The target is a DUF1524 domain-containing protein from Acinetobacter. Its site is mostly helical, with aromatic and aliphatic patches alongside acidic residues.

Target sequence: MSRVEKIYENIKANNEHLQDEVHLFFHLVMDSDFEEITESRFTSVFLIKMFYAFFRGANIDMILSEIRSLENPDINYKRMKPPTLFKYMPLMGLWHKHFEQIGLSSMSLNIKSQINSNPNFFKDFINIYNDPNLTLNEKSSELAYLSSTKQYLDRIESGKLTGEWIIYHIHNQKNYYLNIGKHSDGDSILAEEIREIALFEFPQFRGEIPLFE

Starting minibinder, 67 residues: MMFKMKVGDANIYALPRIDENGENIVKVYVIYDGEIYTSAQPLEDVKRDESKFGRALLEAYRKAVNR

This is the structural model for those sequences.
Amino acid sequence: MSRVEKIYENIKANNEHLQDEVHLFFHLVMDSDFEEITESRFTSVFLIKMFYAFFRGANIDMILSEIRSLENPDINYKRMKPPTLFKYMPLMGLWHKHFEQIGLSSMSLNIKSQINSNPNFFKDFINIYNDPNLTLNEKSSELAYLSSTKQYLDRIESGKLTGEWIIYHIHNQKNYYLNIGKHSDGDSILAEEIREIALFEFPQFRGEIPLFE
Amino acid sequence: MMFKMKVGDANIYALPRIDENGENIVKVYVIYDGEIYTSAQPLEDVKRDESKFGRALLEAYRKAVNR
């Protein structure tokens, strides 16, 4: 059983009512090469930050692509930035890789509630789906309209590129993925999120850098 | 925010993804009766013709309910 799967089973065992988004997230990660390429070298904080990116609608495959590049330096995707060492406290000694991610604007957060505001949505969907007089193309067009697809696509296209960091520690020449954060989150907050969990899950880090003393 | 809707007992999500060939896609996930069913369309095709998104919805939903 992979570490991701163990974490997922533990969350299910301790929570009677998980949102479907949690189940879908773990399905996506377990269906990916994430566990294979990291060899379980990640913290629970890193996994939670991947969930937050997923939950806000960001493309988590961009995070996976960055990890693949870090694990296999011969893989070189266009426009990837090289990793950089943190030179100052509180993150001194950790590594980060900067990448750009398409984010949804905060103004579009209310569109989801409007998409689901149709009290007859289920009935309208099923009537279109089962209509024997509609062609496949007509059903496809009607379902796109009913689902407010244009509003969703406009939000993706209008989303700002955001700078994000994958923060990791190198131990015995292997990368350990610790956190994901925005450039604007602040180094002290990112460091606070890392320390206790990283030392608990990987006690071998103790004493290796100032954050882990 | 993630695209999300509910059709009866089915929960439907859509996400931007990158496929195995490095191409941008929109992937639809239908969660029904404990199983996940999917369909995808190239993002550029959906941008040019929104009915392609409706096709992805239709295909994933059909897989879920007709399994």
């Amino acid at each position: 059983m992979s570490r991701v799967e163990k974490i997922y089973e533990n969350i299910k065992a301790n929570n009677e009512h998980l949102q479907d988004e949690v189940h879908l997230f773990f399905h996506l990660v377990m269906d990916s090469d994430f566990e294979e390429i990291t060899e379980s070298r990640f913290t629970s904080v890193f996994l939670i930050k991947m969930f937050y990116a997923f939950f806000r609608g960001a493309n988590i495959d961009m995070i996976l692509s960055e990890i693949r590049s870090l694990e296999n330096p011969d893989i070189n995707y266009k426009r990837m930035k090289p990793p950089t060492l943190f030179k100052y406290m509180p993150l001194m000694g950790l590594w980060h890789k900067h990448f750009e991610q398409i984010g949804l604007s905060s103004m579009s957060l209310n569109i989801k509630s409007q998409i689901n505001s149709n009290p007859n949505f289920f009935k309208d969907f099923i009537n279109i789906y089962n209509d024997p007089n509609l062609t496949l193309n007509e059903k496809s067009s009607e379902l796109a309209y009913l689902s407010s697809t244009k509003q969703y696509l406009d939000r993706i296209e209008s989303g700002k590129l955001t700078g994000e960091w994958i923060i990791y520690h190198i131990h015995n020449q292997k990368n350990y993925y610790l956190n994901i954060g925005k450039h604007s989150d602040g180094d002290s907050i990112l460091a606070e999120e890392i320390r206790e969990i990283a030392l608990f899950e990987f006690p071998q880090f103790r004493g290796e850098i100032p954050l882990f003393e | 925010m993630m695209f999300k809707m509910k059709v009866g007992d089915a929960n439907i999500y859509a996400l931007p993804r990158i496929d195995e060939n490095g191409e941008n896609i929109v992937k639809v996930y239908v969660i029904y009766d404990g199983e996940i069913y999917t369909s995808a369309q190239p993002l550029e095709d959906v941008k040019r013709d929104e009915s392609k998104f409706g096709r992805a919805l239709l295909e994933a939903y059909r897989k879920a309910v007709n399994r």

Every structure and binding verdict here comes from computation, not measurement. Substitutions are in the binder, and each variant is compared with the reference, the best design so far.

## Variant 1

What happens to binding with p.Phe3Leu/p.Lys6Glu/p.Arg62Asp? Binder loop residue Phe3 touches target Ser147 and Tyr152, Lys6 grazes target Phe121, and Arg62 meets target Tyr129.

Prediction: Binding increases greatly, and this becomes the reference. Leu3 contacts target Ile111 and Tyr152, Glu6 stays peripheral, and Asp62 hydrogen-bonds to target Tyr129. That bond may help, as may new contacts from binder Met1.

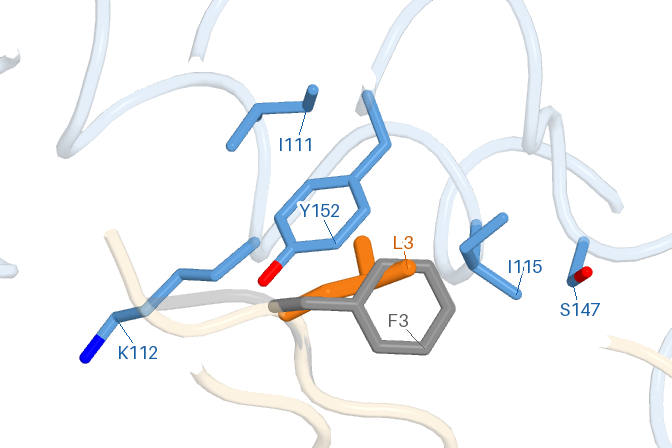
Binder p.Phe3Leu, old side chain gray and new orange, with target residues including Ile111 and Tyr152 in blue. Each close-up shows one of several predicted models, with close polar atoms joined by dashes; the description keeps to bonds found in a majority of the models.

## Variant 2

Is p.Met2Pro/p.Phe53Trp bad news for binding? Binder Met2 touches target Glu21 and Phe54, while Phe53, in helix 2, lies against target Ser147, Thr149 and Tyr152.

Prediction: Yes, binding suffers. Trp53 adds hydrogen bonds to target Ser147 and Thr149, but Pro2 loses target Glu21 and binder Met1 leaves target Tyr152. Rearranging the loop may outweigh the gains.

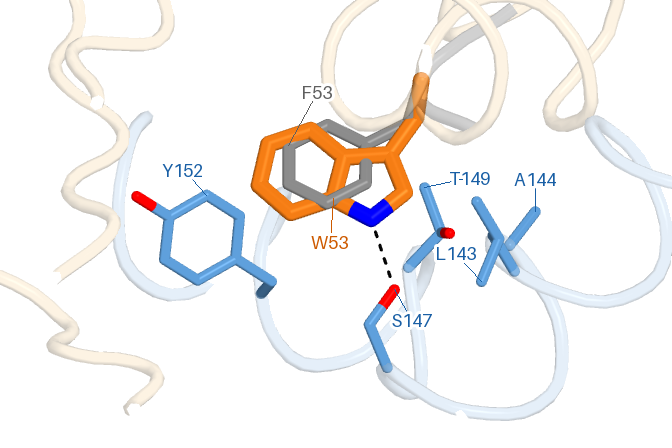
Binder p.Phe53Trp beside target Ser147, Thr149 and Tyr152.

## Variant 3

Would p.Asn11Arg/p.Leu57Ile make a stronger or weaker candidate? Binder Asn11, in strand 2, hydrogen-bonds to target Asp20; Leu57, in helix 2, skims target Leu143 and Ser147.

Prediction: Stronger, it seems, and both substitutions carry forward. Arg11 forms a salt bridge with target Asp20, and Ile57 reaches target Phe125. Charge pairing and hydrophobic contact could each contribute.

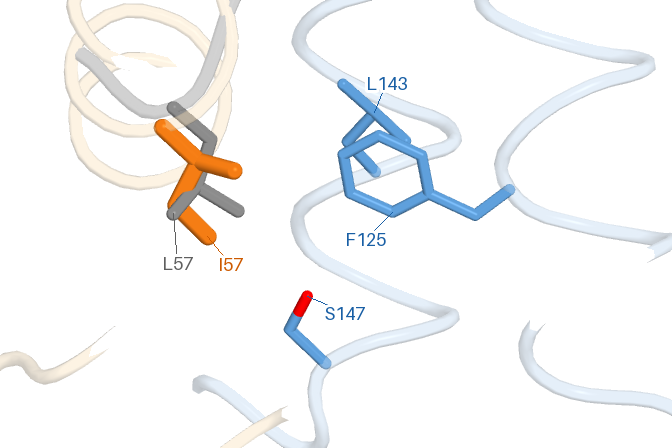
Binder p.Leu57Ile with target Phe125, Leu143 and Ser147.

## Variant 4

Is binding diminished by p.Ala14Pro/p.Ser51Ala? Binder Ala14, in strand 2, hydrogen-bonds through its backbone to target Tyr152; Ser51 touches target Ser140 and Ser141.

Prediction: No, it is enhanced, making this the reference. Pro14 keeps the bond and also rests against target Tyr152, while Ala51 keeps the same neighbours. Proline may suit the aromatic ring, and alanine may steady helix 2.

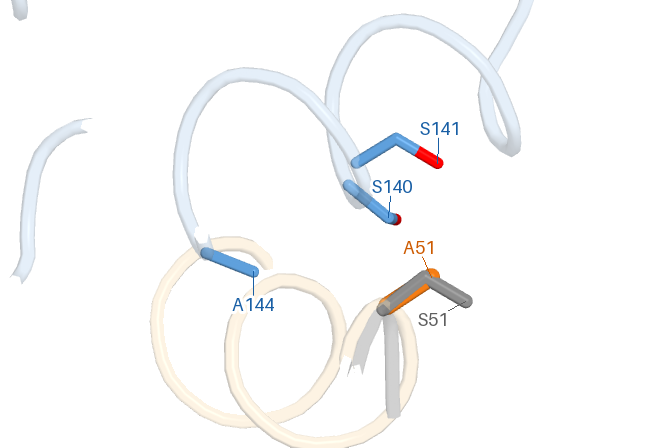
Binder p.Ser51Ala near target Ser140 and Ser141.

## Variant 5

Is p.Leu3Phe/p.Ile18Glu/p.Ala51Ser a help, a hindrance or neither? Binder Leu3 touches target Ile115 and Tyr152, Ile18 makes a backbone hydrogen bond to target Asp61, and Ala51 meets target Ser140 and Ser141.

Prediction: A hindrance. Those contacts survive, but binder Met1 loses its backbone bond to target Arg56. Glu18 also puts negative charge near target Asp61, which may repel it.

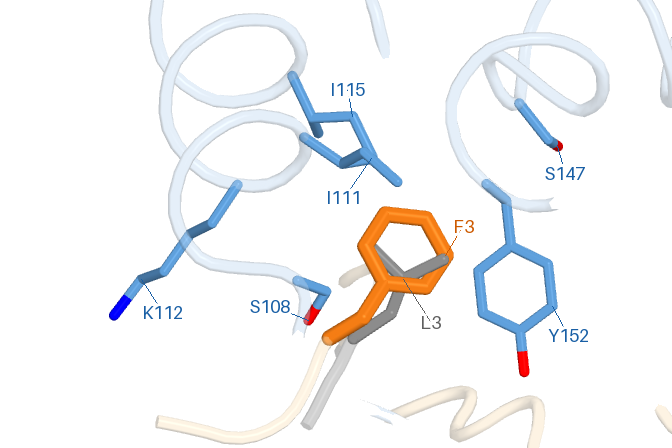
Binder p.Leu3Phe among target Ile111, Ile115 and Tyr152.

## Variant 6

How does binding respond to p.Tyr13Asn/p.Phe53Ile? Binder Tyr13, in strand 2, touches target Asp20 and Leu24 and hydrogen-bonds to target Glu21; Phe53 meets target Ser147, Thr149 and Tyr152.

Prediction: Binding decreases sharply. Asn13 retains only target Leu24, and both Ile53 and binder Pro14 lose target Tyr152. The smaller side chains probably cannot cover what the rings cover.

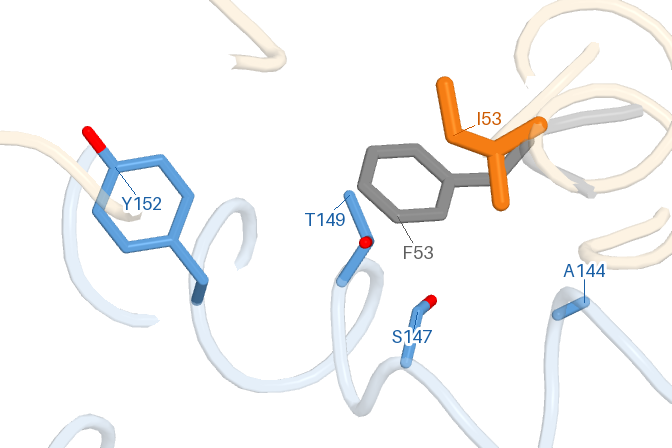
Binder p.Phe53Ile with target Ala144, Thr149 and Tyr152.

## Variant 7

Does p.Phe53Leu/p.Arg55Pro spell trouble? In binder helix 2, Phe53 sits against target Ser147, Thr149 and Tyr152, and Arg55 against target Leu136.

Prediction: Yes, binding suffers badly. Leu53 keeps only target Thr149, and Pro55 shifts to target Ser140. Lost aromatic contact and a proline-strained helix are both plausible causes.

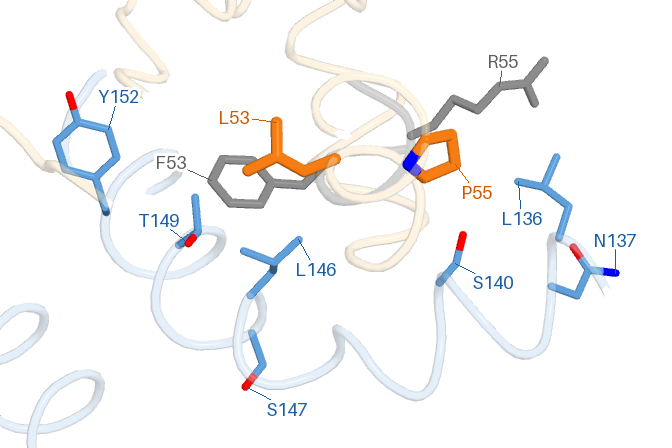
Binder p.Phe53Leu/p.Arg55Pro near target Leu136, Ser140, Thr149 and Tyr152.

## Variant 8

Would p.Met5Leu/p.Gly54Ala bind more strongly or more weakly? Binder Met5, in strand 1, touches target Ile115, Phe121 and Ser147; Gly54 brushes target Ser140, Leu143 and Ala144.

Prediction: More weakly, it seems. Ala54 meets those neighbours more fully, while Leu5 trades target Ile115 and Ser147 for Tyr152. Flexible methionine may fit better, or the added methyl may crowd helix 2.

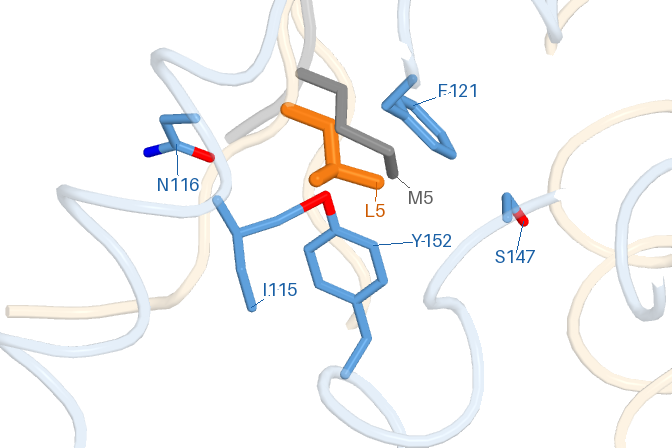
Binder p.Met5Leu among target Ile115, Phe121 and Tyr152.

## Variant 9

Does p.Leu3Tyr/p.Arg17Ile/p.Tyr29Ile diminish binding? Binder Leu3 touches target Ile115 and Tyr152, Arg17 salt-bridges to target Asp61, and Tyr29, in strand 3, covers target Leu24, His27 and Leu28.

Prediction: Yes, it is diminished. Tyr3 gains a hydrogen bond to the backbone of target Ser147, but Ile17 forfeits the salt bridge and Ile29 loses target Leu28. These losses likely dominate.

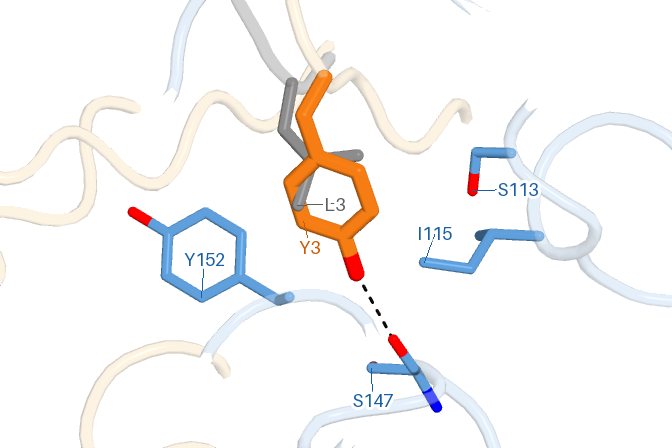
Binder p.Leu3Tyr beside target Ile115, Ser147 and Tyr152.

## Variant 10

What is the verdict on p.Gly54Val/p.Leu58Ala: help, hindrance or neither? In binder helix 2, Gly54 lies near target Ser140, Leu143 and Ala144, and Leu58 contacts target Tyr129, Leu136 and Leu143.

Prediction: A major hindrance. Val54 merely grazes target Phe125, and Ala58 retains only target Tyr129. Bulk in place of glycine may displace the helix, while alanine seems too short to reach the target leucines.

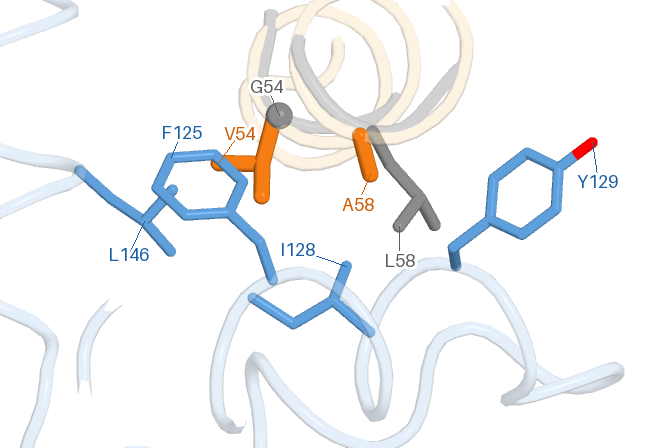
Binder p.Gly54Val/p.Leu58Ala near target Phe125 and Tyr129, with the old binder overlaid on the new pose.

## Variant 11

What does p.Arg11His/p.Pro14Lys/p.Arg17Lys do to binding? Along binder strand 2, Arg11 pairs with target Asp20, Pro14 meets target Tyr152, and Arg17 contacts target Leu28 and Asp61.

Prediction: Binding falls steeply. His11 swaps a salt bridge for a hydrogen bond, Lys14 retains target Tyr152, and Lys17 keeps its salt bridge but loses target Leu28. Arginine's reach and proline's rigidity may both matter.

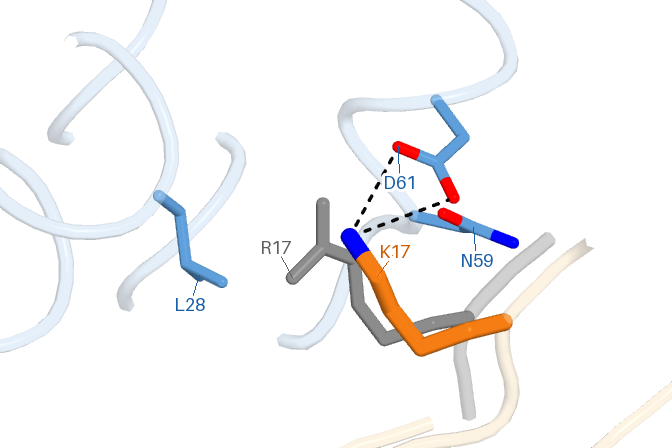
Binder p.Arg17Lys with target Leu28, Asn59 and Asp61.

## Variant 12

Is p.Val7Ile/p.Tyr29Ile bad for binding? Binder Val7, in strand 1, touches target Phe122, Phe125 and Ile126; Tyr29 spans target Leu24, His27 and Leu28.

Prediction: Yes, binding suffers greatly. Ile7 adds target Phe121, but Ile29 holds only target Leu24. Both variants carrying Ile29 fall behind, suggesting that the tyrosine ring matters, though neither isolates it.

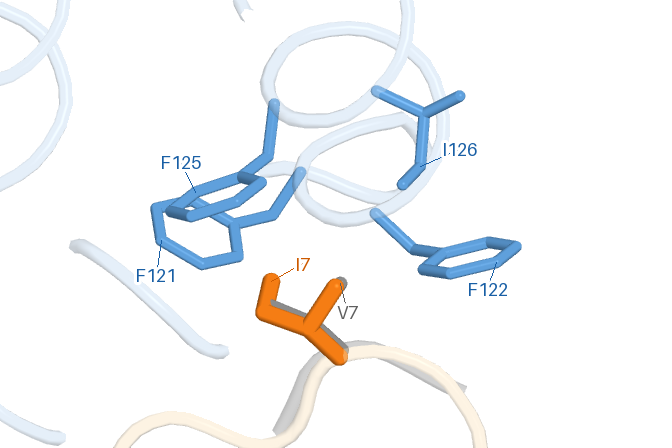
Binder p.Val7Ile among target Phe121, Phe122, Phe125 and Ile126.

## Variant 13

Is p.Gly8Gln/p.Asp62Glu/p.Asn66Tyr a stronger or weaker candidate? Binder loop residue Gly8 skims target Phe122, while Asp62 and Asn66, in helix 2, hydrogen-bond to target Tyr129.

Prediction: Much weaker, it seems. Gln8 stays marginal, and neither Glu62 nor Tyr66 keeps the hydrogen bond. Short polar side chains may be better placed to engage the target tyrosine.

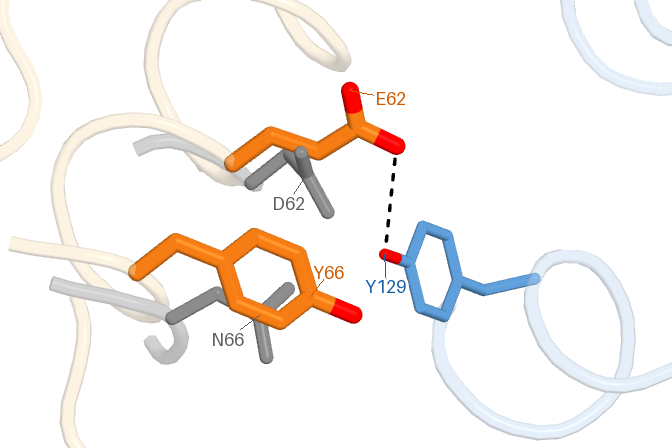
Binder p.Asp62Glu/p.Asn66Tyr around target Tyr129.

## Variant 14

Is binding reduced with p.Met1Trp/p.Val46Trp? Binder Met1 touches target Phe55 and bonds through its backbone to target Arg56 and Arg155; Val46, in helix 1, meets target Leu153.

Prediction: Yes, reduced. Trp1 bonds to target Ser108 instead, Trp46 keeps target Leu153, and binder Arg11 loses its salt bridge. The bulky rings may shift how the binder sits.

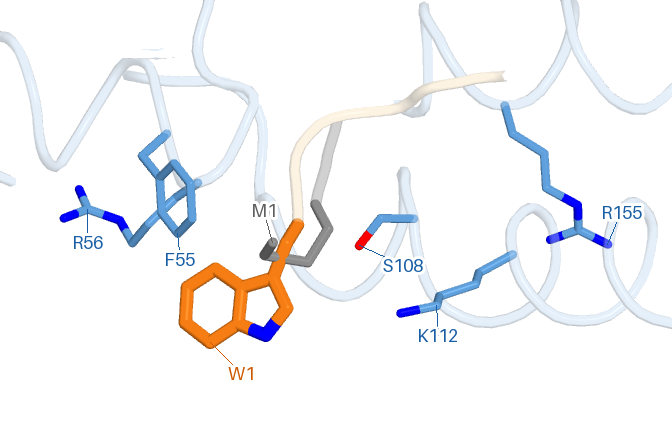
Binder p.Met1Trp with target Phe55, Arg56, Ser108 and Arg155.

## Variant 15

Does p.Glu6Tyr/p.Phe53Asn help, hinder or do neither? Binder Glu6 only brushes target Phe121, whereas Phe53 rests against target Ser147, Thr149 and Tyr152.

Prediction: It hinders severely. Tyr6 remains peripheral, and Asn53 makes only glancing contact with target Thr149 and Lys150. Exchanging the ring for a small polar group is the likelier cause.

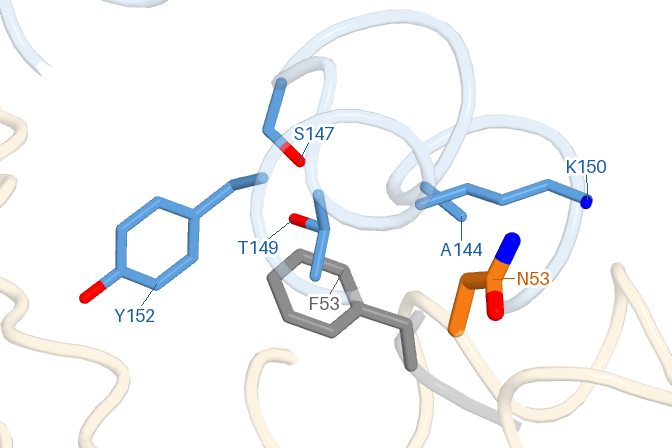
Binder p.Phe53Asn near target Thr149, Lys150 and Tyr152.

## What the predictions favor

Variant 4 is the best overall, with far better predicted binding than the start. It carries p.Phe3Leu/p.Lys6Glu/p.Asn11Arg/p.Ala14Pro/p.Ser51Ala/p.Leu57Ile/p.Arg62Asp.

Final sequence: MMLKMEVGDARIYPLPRIDENGENIVKVYVIYDGEIYTSAQPLEDVKRDEAKFGRAILEAYDKAVNR

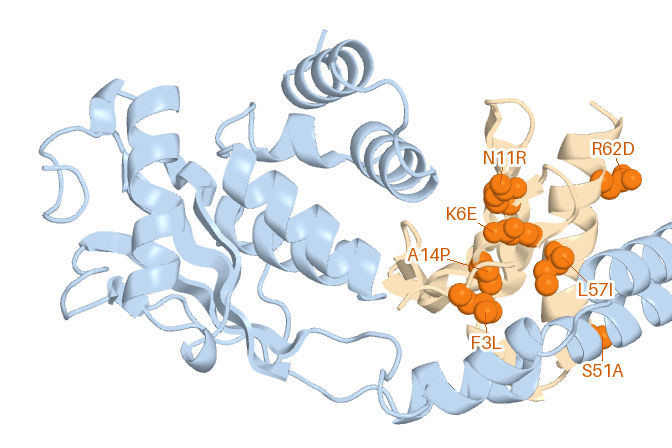
The final complex, target pale blue and binder pale orange, with side chains that differ from the start as orange spheres.

Because substitutions come in groups, preferences at single positions are inferences. Around target Tyr152, the predictions favor nonpolar binder residues: Leu3, Pro14 and especially aromatic Phe53. They also favor binder Tyr13 and Tyr29 over target Leu24, and hydrophobic binder Met5, Val7, Ile57 and Leu58 along the target's Phe121, Phe125 and Tyr129 face.

Among polar contacts, they favor arginines at binder positions 11 and 17 opposite target Asp20 and Asp61, and short hydrogen-bonding side chains at binder positions 62 and 66 beside target Tyr129. In the binder, they argue against replacing the rings at 13, 29 or 53, enlarging Gly54, shortening Leu58, putting proline at 55 or placing an acid at 18.